# Designing a nanobody against DsrE

The target is the sulfur reduction protein DsrE from Sulfobacillus.

Target sequence: MAKLLVLIVSGPNDPAKVKAGLGFSIVSQQSEQVDDVKICFFADGVEVLAPGAIQPFESLIHKVQELGIFTMACQLHAEQKHLDDVIRKEQPTIDLHYVGEDLVKALTEGYQFVSF

Starting nanobody, numbered sequentially rather than by an antibody scheme: QVQLVETGGGLVQPGGSLRLSCTASGFTVIDYLMTWYRQAPGKQRELVAVIYRGDGDTNYTDSVRGRFTISRDNTKNMVYLQMNSLKPEDTAVYYCNVQGYKSWGQGTQVTVSS

This is the structural model for those sequences.
């Protein structure tokens, strides 16, 4: 059965792609055909989590958290955008971390990567 | 494989204390973001506390900040929630969680009543 890693690389200026990635993650998590789903906010995608940008996505992120989907965000990109402190404070269940090795590990563990 | 078992709940008077324990198997707690959630009757499950992987930084929902402490014991592969100054509104079933777990366990009931 499938293992999925969803990279959210689009920022809040492309809400259709961000919503598509979050929505696909939700559908996949609820499918009996998918063993595991991980979400990674990466590159410009970390901006989605900022207080001024998150509002259009809040219901989808709430559903993601309700379903217990493993959700990480790249700490390096957040630091470069000066968002790391506010994301940690305001989005406590997002796993803000240096994710490079997590992504490589997911590849070696057979996760299929899909980017939005 | 991945299993989480919550214990330590009970009936306590307002102002009292309880320590909840979460026994984890199938993974190593230090390598993951670990959380406590709670659910009161007729309400949605809500976040209580977080302990982050690596440095072990913590976060809390505002209603418990300063009263509850999340911690972990790497040698026993356990996560704890120390609850002090308990109030009736803390009455709920408490669950520990690691992200990616598709189901919730039985939890442990905490009841704060005179």
């Amino acid at each position: 059965m499938a293992k999925l890693l969803v990279l959210i690389v689009s920022g809040p200026n492309d809400p259709a792609k961000v919503k598509a990635g979050l929505g696909f993650s939700i559908v996949s998590q609820q499918s009996e055909q998918v063993d595991d789903v991980k979400i990674c906010f990466f590159a410009d995608g970390v901006e989605v989590l900022a207080p001024g940008a998150i509002q259009p996505f809040e219901s989808l992120i709430h559903k993601v958290q309700e379903l217990g989907i493993f959700t990480m965000a790249c700490q390096l990109h957040a630091e470069q955008k000066h968002l790391d402190d506010v994301i940690r404070k305001e989005q406590p269940t997002i796993d803000l971390h240096y994710v490079g090795e997590d992504l490589v590990k997911a590849l070696t563990e057979g996760y299929q990567f899909v980017s939005f | 494989q991945v299993q989480l078992v919550e214990t330590g709940g009970g009936l306590v008077q307002p102002g009292g204390s309880l320590r909840l324990s979460c026994t984890a198997s199938g993974f190593t707690v230090i390598d993951y973001l670990m959380t406590w959630y709670r659910q009161a009757p007729g309400k949605q499950r809500e976040l209580v506390a977080v302990i982050y992987r690596g440095d072990g930084d913590t976060n809390y929902t505002d209603s418990v900040r300063g009263r509850f402490t999340i911690s972990r014991d790497n040698t026993k592969n356990m996560v704890y929630l120390q609850m002090n100054s308990l109030k009736p509104e803390d009455t709920a079933v408490y669950y520990c969680n690691v992200q990616g777990y598709k189901s919730w366990g039985q939890g442990t009931q905490v009841t704060v009543s005179s």

Every structure and every verdict on binding here is a computed prediction, not a measurement.

## The CDR1 and CDR2 loops

Q: Weaker or stronger in the prediction: the binder with L33E and Y52D?

A: Much weaker. In the starting design, our baseline, L33 in CDR1 rests against the target's T93 and D95. Y52 in CDR2 lies on target R88 and P92 and hydrogen-bonds to the P92 backbone. The candidate cannot be placed reliably. Two new acids near the target's D95 may be repelled, but we cannot separate their effects.

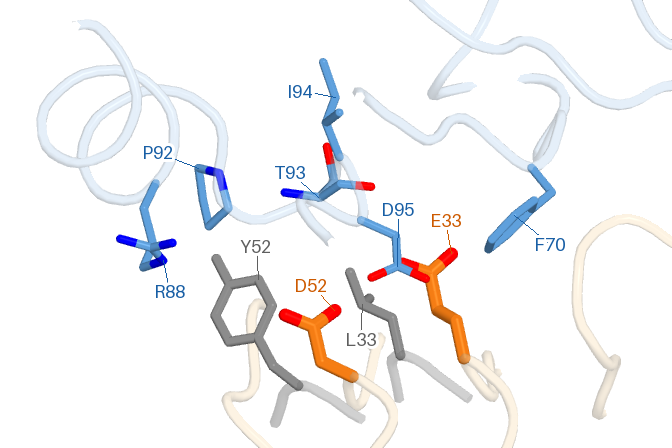
L33E and Y52D near target R88, P92, T93 and D95, with old side chains gray, new ones orange and target residues blue. Each close-up shows one of several predicted models, with close polar atoms joined by dashes; a bond that most other predictions lack is treated as absent in the text.

Q: So if I introduce R53I and N59L, does predicted binding go down?

A: Yes, it drops steeply. In CDR2, R53 forms salt bridges with the target's D95 and D102 and leans on H97, while N59 touches target P92 and hydrogen-bonds to the R88 backbone. Hydrocarbon side chains can supply neither charge nor hydrogen bonds, which may be why no dependable complex emerges.

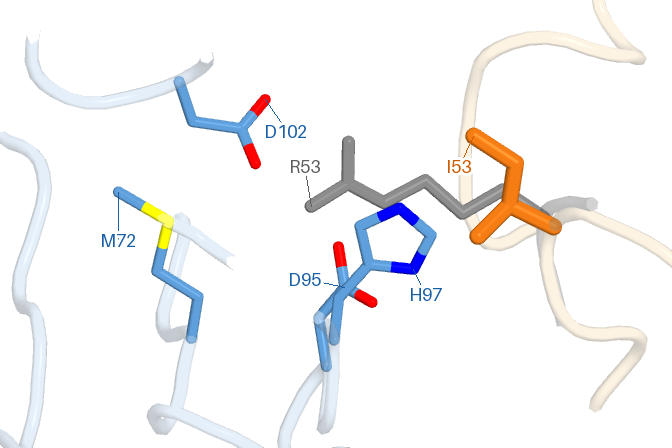
R53I, laid onto the baseline pose, near target D95, H97 and D102.

## CDR3 and its neighbours

Q: Suppose L33F and Q99D were present. Would we expect a poorer binder?

A: Yes, a far poorer one. Q99 in CDR3 sits against the target's F70 and hydrogen-bonds to the backbone at T71 and T93. Aspartate cannot donate such bonds, and phenylalanine may crowd the space L33 occupies. With the binding position now uncertain, both explanations remain guesses.

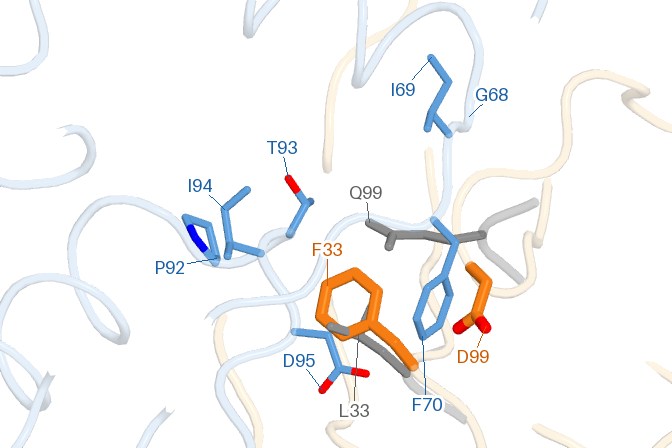
Q99D and L33F, laid onto the baseline pose, near target F70, T93 and D95.

Q: If we make Y52D and Y101R, do we lose predicted affinity?

A: Yes, affinity falls sharply. D52 only grazes the target's R88, giving up tyrosine's hold on P92. In CDR3, Y101 hardly reached target G68, and R101 finds no lasting partner. The binder's D57 and N59 also lose their bonds to target R88. Placing an acid near an arginine does not guarantee a salt bridge.

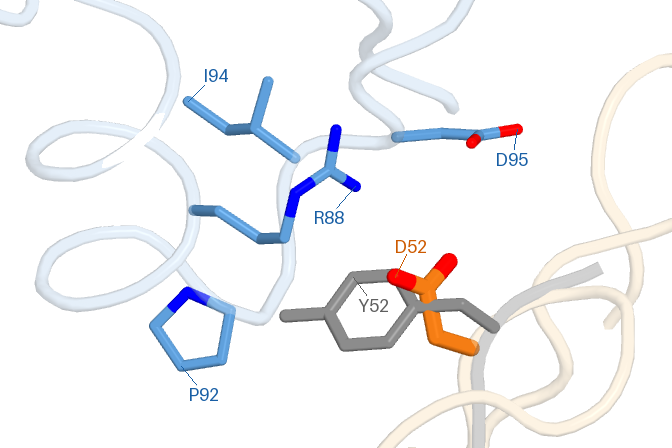
Y52D near target R88, P92 and I94.

Q: Do V50I and Q99F compromise modelled binding relative to the baseline?

A: Yes, severely. V50 in CDR2 sits on the target's P92, where isoleucine adds bulk, and phenylalanine removes the amide that Q99 offers the target backbone. The model finds no convincing arrangement, and either edit could be responsible.

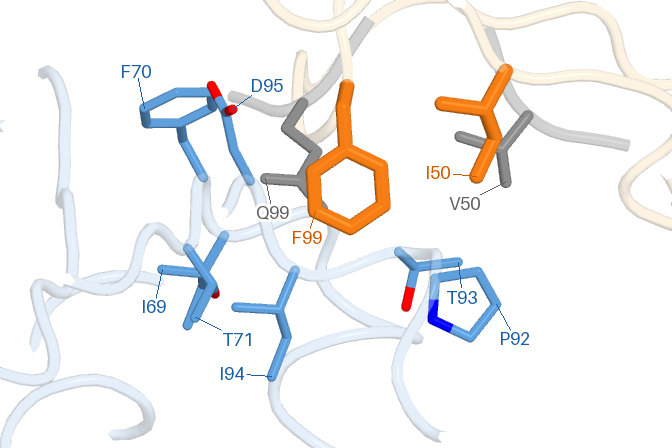
Q99F and V50I near target F70, T71 and P92.

Q: Weaker or stronger, as computed: the binder with Q99V alone?

A: Much weaker. This single edit is enough to leave the complex without a trustworthy pose. Valine is hydrophobic, which might suit the target's F70, but its side chain cannot hydrogen-bond to T71 or T93. Together with the aspartate and phenylalanine candidates, this suggests that position 99 needs a hydrogen-bond donor.

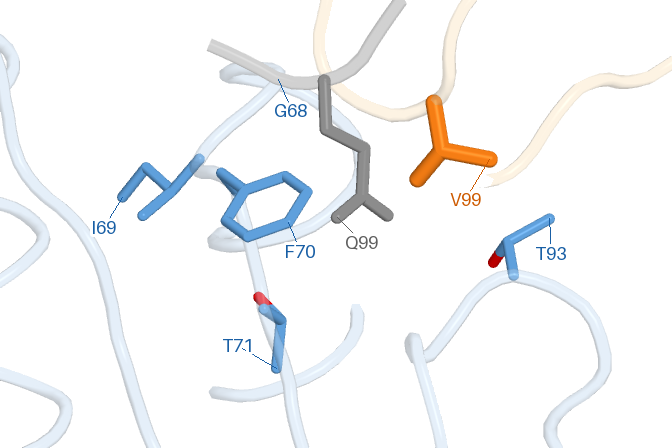
Q99V near target F70, T71 and T93.

## In and around CDR2

Q: So if I introduce Y52R and Y101N, does expected binding go down?

A: No, it goes up. Where tyrosine bonded only to the target's P92, R52 reaches the backbone of R88, Q91, P92 and I94. Arginine carries several donors, well suited to a loop's exposed carbonyls, and this may outweigh lying against the like-charged target R88. The binder's N59 loses its bond to that residue, and N101 merely brushes target G68. The contacts point to R52, though it is not tested alone. Both edits join the baseline.

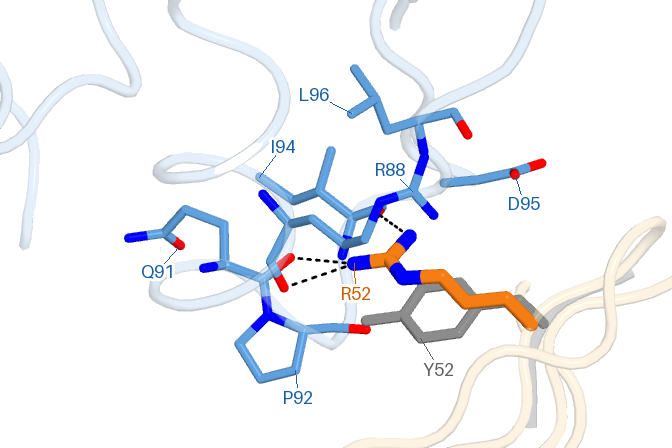
Y52R near target R88, Q91, P92 and I94.

Q: Suppose L33Y and K102M were present. Would the model give us a poorer binder?

A: Yes, a much poorer one. Tyrosine puts a large ring where L33 meets the target's T93 and D95. Methionine removes the charge from CDR3's K102, which touches target Q29 and bonds to the D35 backbone. No reliable pose remains. Every replacement of L33 has had a companion edit, so its role is unproven.

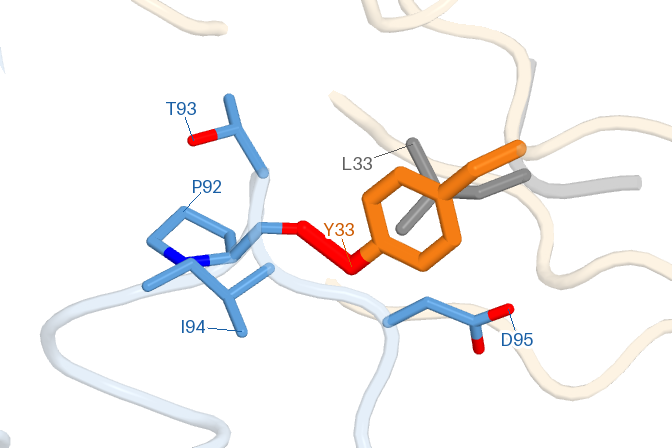
L33Y near target T93 and D95.

Q: If we make R53N, do we lose computed affinity?

A: Yes, a great deal. N53 scarcely reaches the target's D95, and the salt bridges to D95 and D102 vanish along with the H97 contact. The binder's L33 and R52 lose some packing too, while its Y37 gains a bond to the target's Q65 backbone. Polarity alone seems insufficient here without length and positive charge.

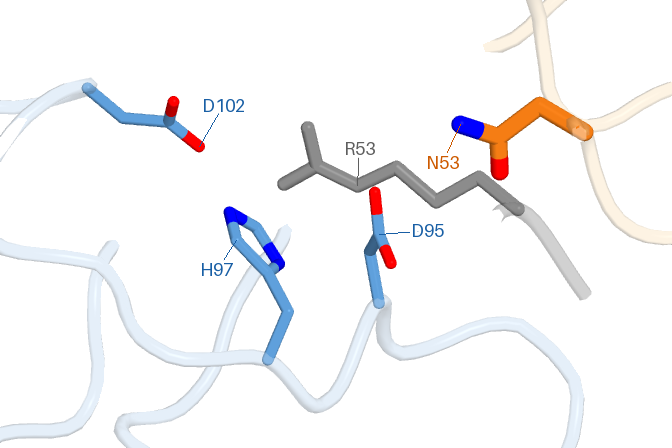
R53N near target D95, H97 and D102.

Q: Do R53D and D55Y compromise predicted binding relative to the baseline?

A: Yes, badly. Aspartate at 53 brings negative charge to a position facing the target's acidic D95 and D102. Tyrosine removes the salt bridge that D55, also in CDR2, makes with target R88 in this baseline. Both losses plausibly contribute, and the candidate cannot be positioned with confidence.

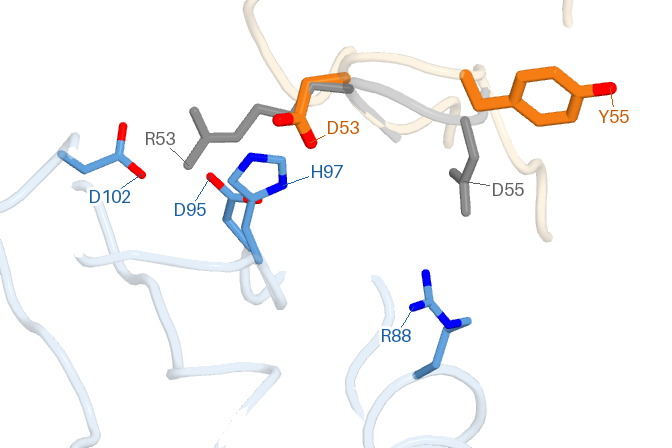
R53D and D55Y, laid onto the baseline pose, near target R88, D95 and D102.

Q: Weaker or stronger in the model: the binder with D57E and N59W?

A: Stronger. In CDR2, E57 keeps aspartate's salt bridge with the target's R88 and, being one carbon longer, also lies against it. W59 retains the contact with target P92 and adds a hydrogen bond to the K89 backbone. Tryptophan offers both a broad face for proline and a ring NH donor. Either edit may drive the gain, and both are carried forward.

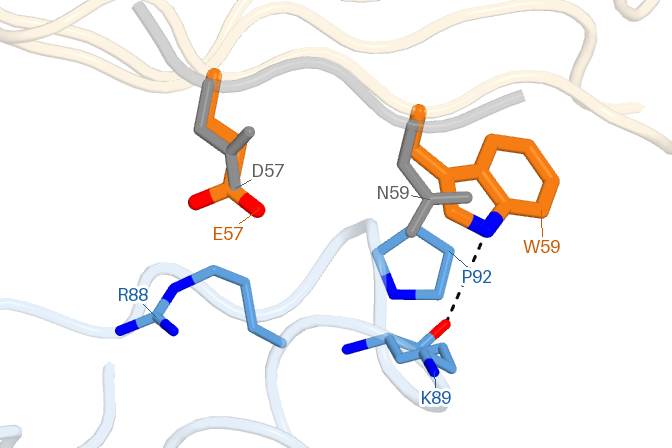
N59W and D57E near target R88, K89 and P92.

## CDR3 and the flanking loops

Q: So if I introduce G100M and N101T, does modelled binding go down?

A: Yes, it drops. G100 in CDR3 makes a backbone-to-backbone hydrogen bond with the target's G68. M100 loses it and only skims target D36, while T101 has no consistent contact. The binder's Q99 loses both hydrogen bonds and its Y32 leaves target F70, although K102 gains a bond to the target's V34 backbone. A side chain at 100 may disturb a loop shape that glycine permits.

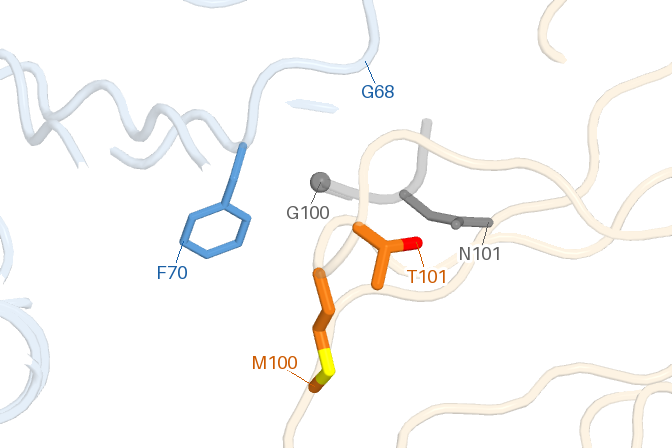
G100M and N101T near target G68 and F70.

Q: Suppose W59Y and N101H were present. Would the binder be predicted to do worse?

A: Yes, far worse. Y59 still covers the target's P92 but lacks tryptophan's bond to K89, and H101 only brushes target Q29 and G68. The binder's Y32 and E57 also lose their packing on target F70 and R88, respectively. Aromatic character alone may not suffice at 59, though histidine could share the blame.

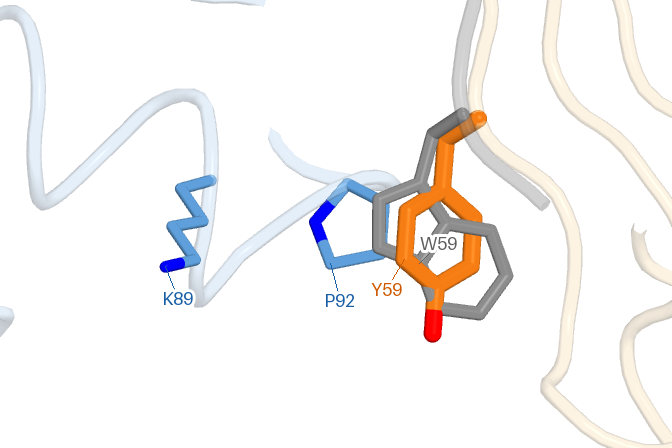
W59Y near target K89 and P92.

Q: If we make R52K, do we lose affinity in the prediction?

A: Yes, affinity falls. In this baseline R52 bonds to the target backbone at R88, Q91 and I94, whereas K52 simply rests on P92. The charge is unchanged, so arginine's advantage probably lies in its flat guanidinium group, which can reach several carbonyls at once.

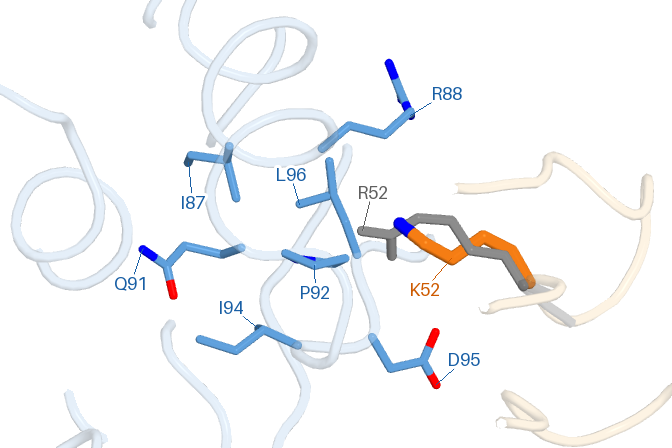
R52K near target R88, Q91, P92 and I94.

Q: Do Y32W and G100R compromise expected binding relative to the baseline?

A: Yes, heavily. In CDR1, W32 meets the target's F70 just as tyrosine did. R100 gives up the bond to target G68 and hardly reaches D36. Backbone bonds from binder Q99 to target T71 and from binder W59 to target K89 disappear, while K102 again picks up target V34. The resemblance to the G100M candidate casts suspicion on losing glycine, though neither candidate isolates that edit.

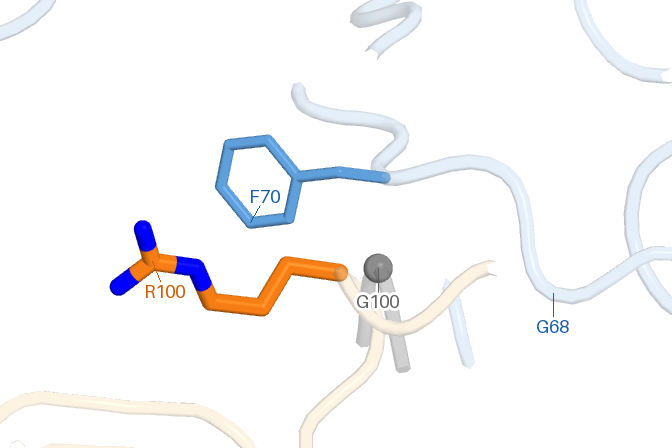
G100R near target G68 and F70.

## Facing the target's strands

Q: Weaker or stronger, by prediction: the binder with Q99N?

A: Stronger. The shorter amide keeps the contact with the target's F70 and the bond to T71, but drops the bond to T93. The binder's W59 gains packing on target K89, while its R52 loses the bond to target Q91 and its E57 no longer packs on target R88. These contacts do not readily explain the gain, although asparagine does preserve a donor at 99. The edit enters the baseline.

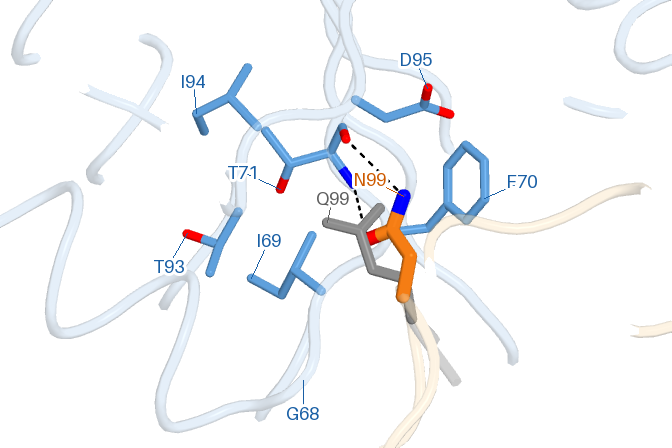
Q99N near target F70, T71 and T93.

Q: So if I introduce R53L, does computed binding go down?

A: Yes, it drops steeply. L53 holds none of arginine's contacts with the target's D95, H97 and D102, and the whole binder shifts. Its R52 leaves target R88 for a salt bridge with D95, and its Y32 leaves target F70. New bonds from binder G100 and K102 to target G68 and Q29 do not compensate. As with the other replacements at 53, the lost positive charge is the likely cause.

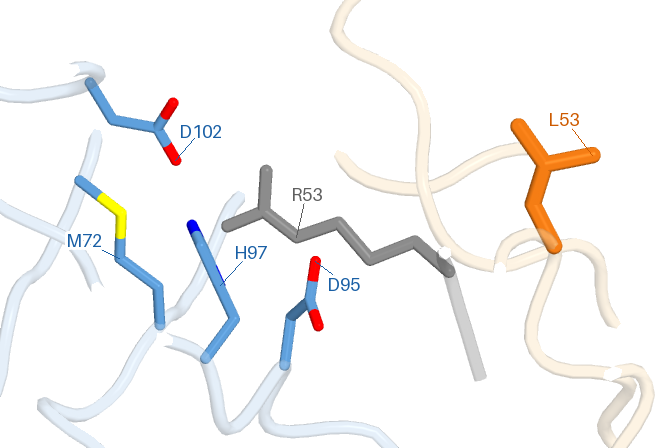
R53L near target D95, H97 and D102.

## What this target wants from a binder

The best design carries Y52R, D57E, N59W, Q99N and Y101N. It has a confidently modelled interface and is predicted to bind far better than the start.

Final sequence: QVQLVETGGGLVQPGGSLRLSCTASGFTVIDYLMTWYRQAPGKQRELVAVIRRGDGETWYTDSVRGRFTISRDNTKNMVYLQMNSLKPEDTAVYYCNVNGNKSWGQGTQVTVSS

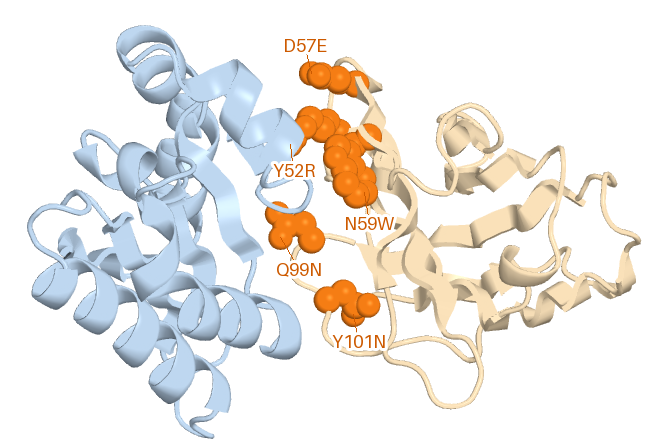
The final complex, with the target pale blue, the binder pale orange and the side chains that differ from the start as orange spheres.

The predictions favor arginine at binder position 53, facing the target's D95 and D102, and arginine at 52, bonding to the target backbone at R88 and I94. At 99 they favor an amide, preferably asparagine, beside target F70 and T71. They also favor the pairing of glutamate at 57, bridging to target R88, with tryptophan at 59, against target K89 and P92. The binder's L33, L47 and V50 provide hydrophobic cover around target P92 and T93, and its Y32 meets target F70.

The predictions disfavor neutral or acidic residues at 53, lysine at 52 and a hydrophobic side chain at 99. On weaker evidence from paired edits, they also argue against aspartate at 52 or 99, acids or rings at 33, and bulky replacements for G100.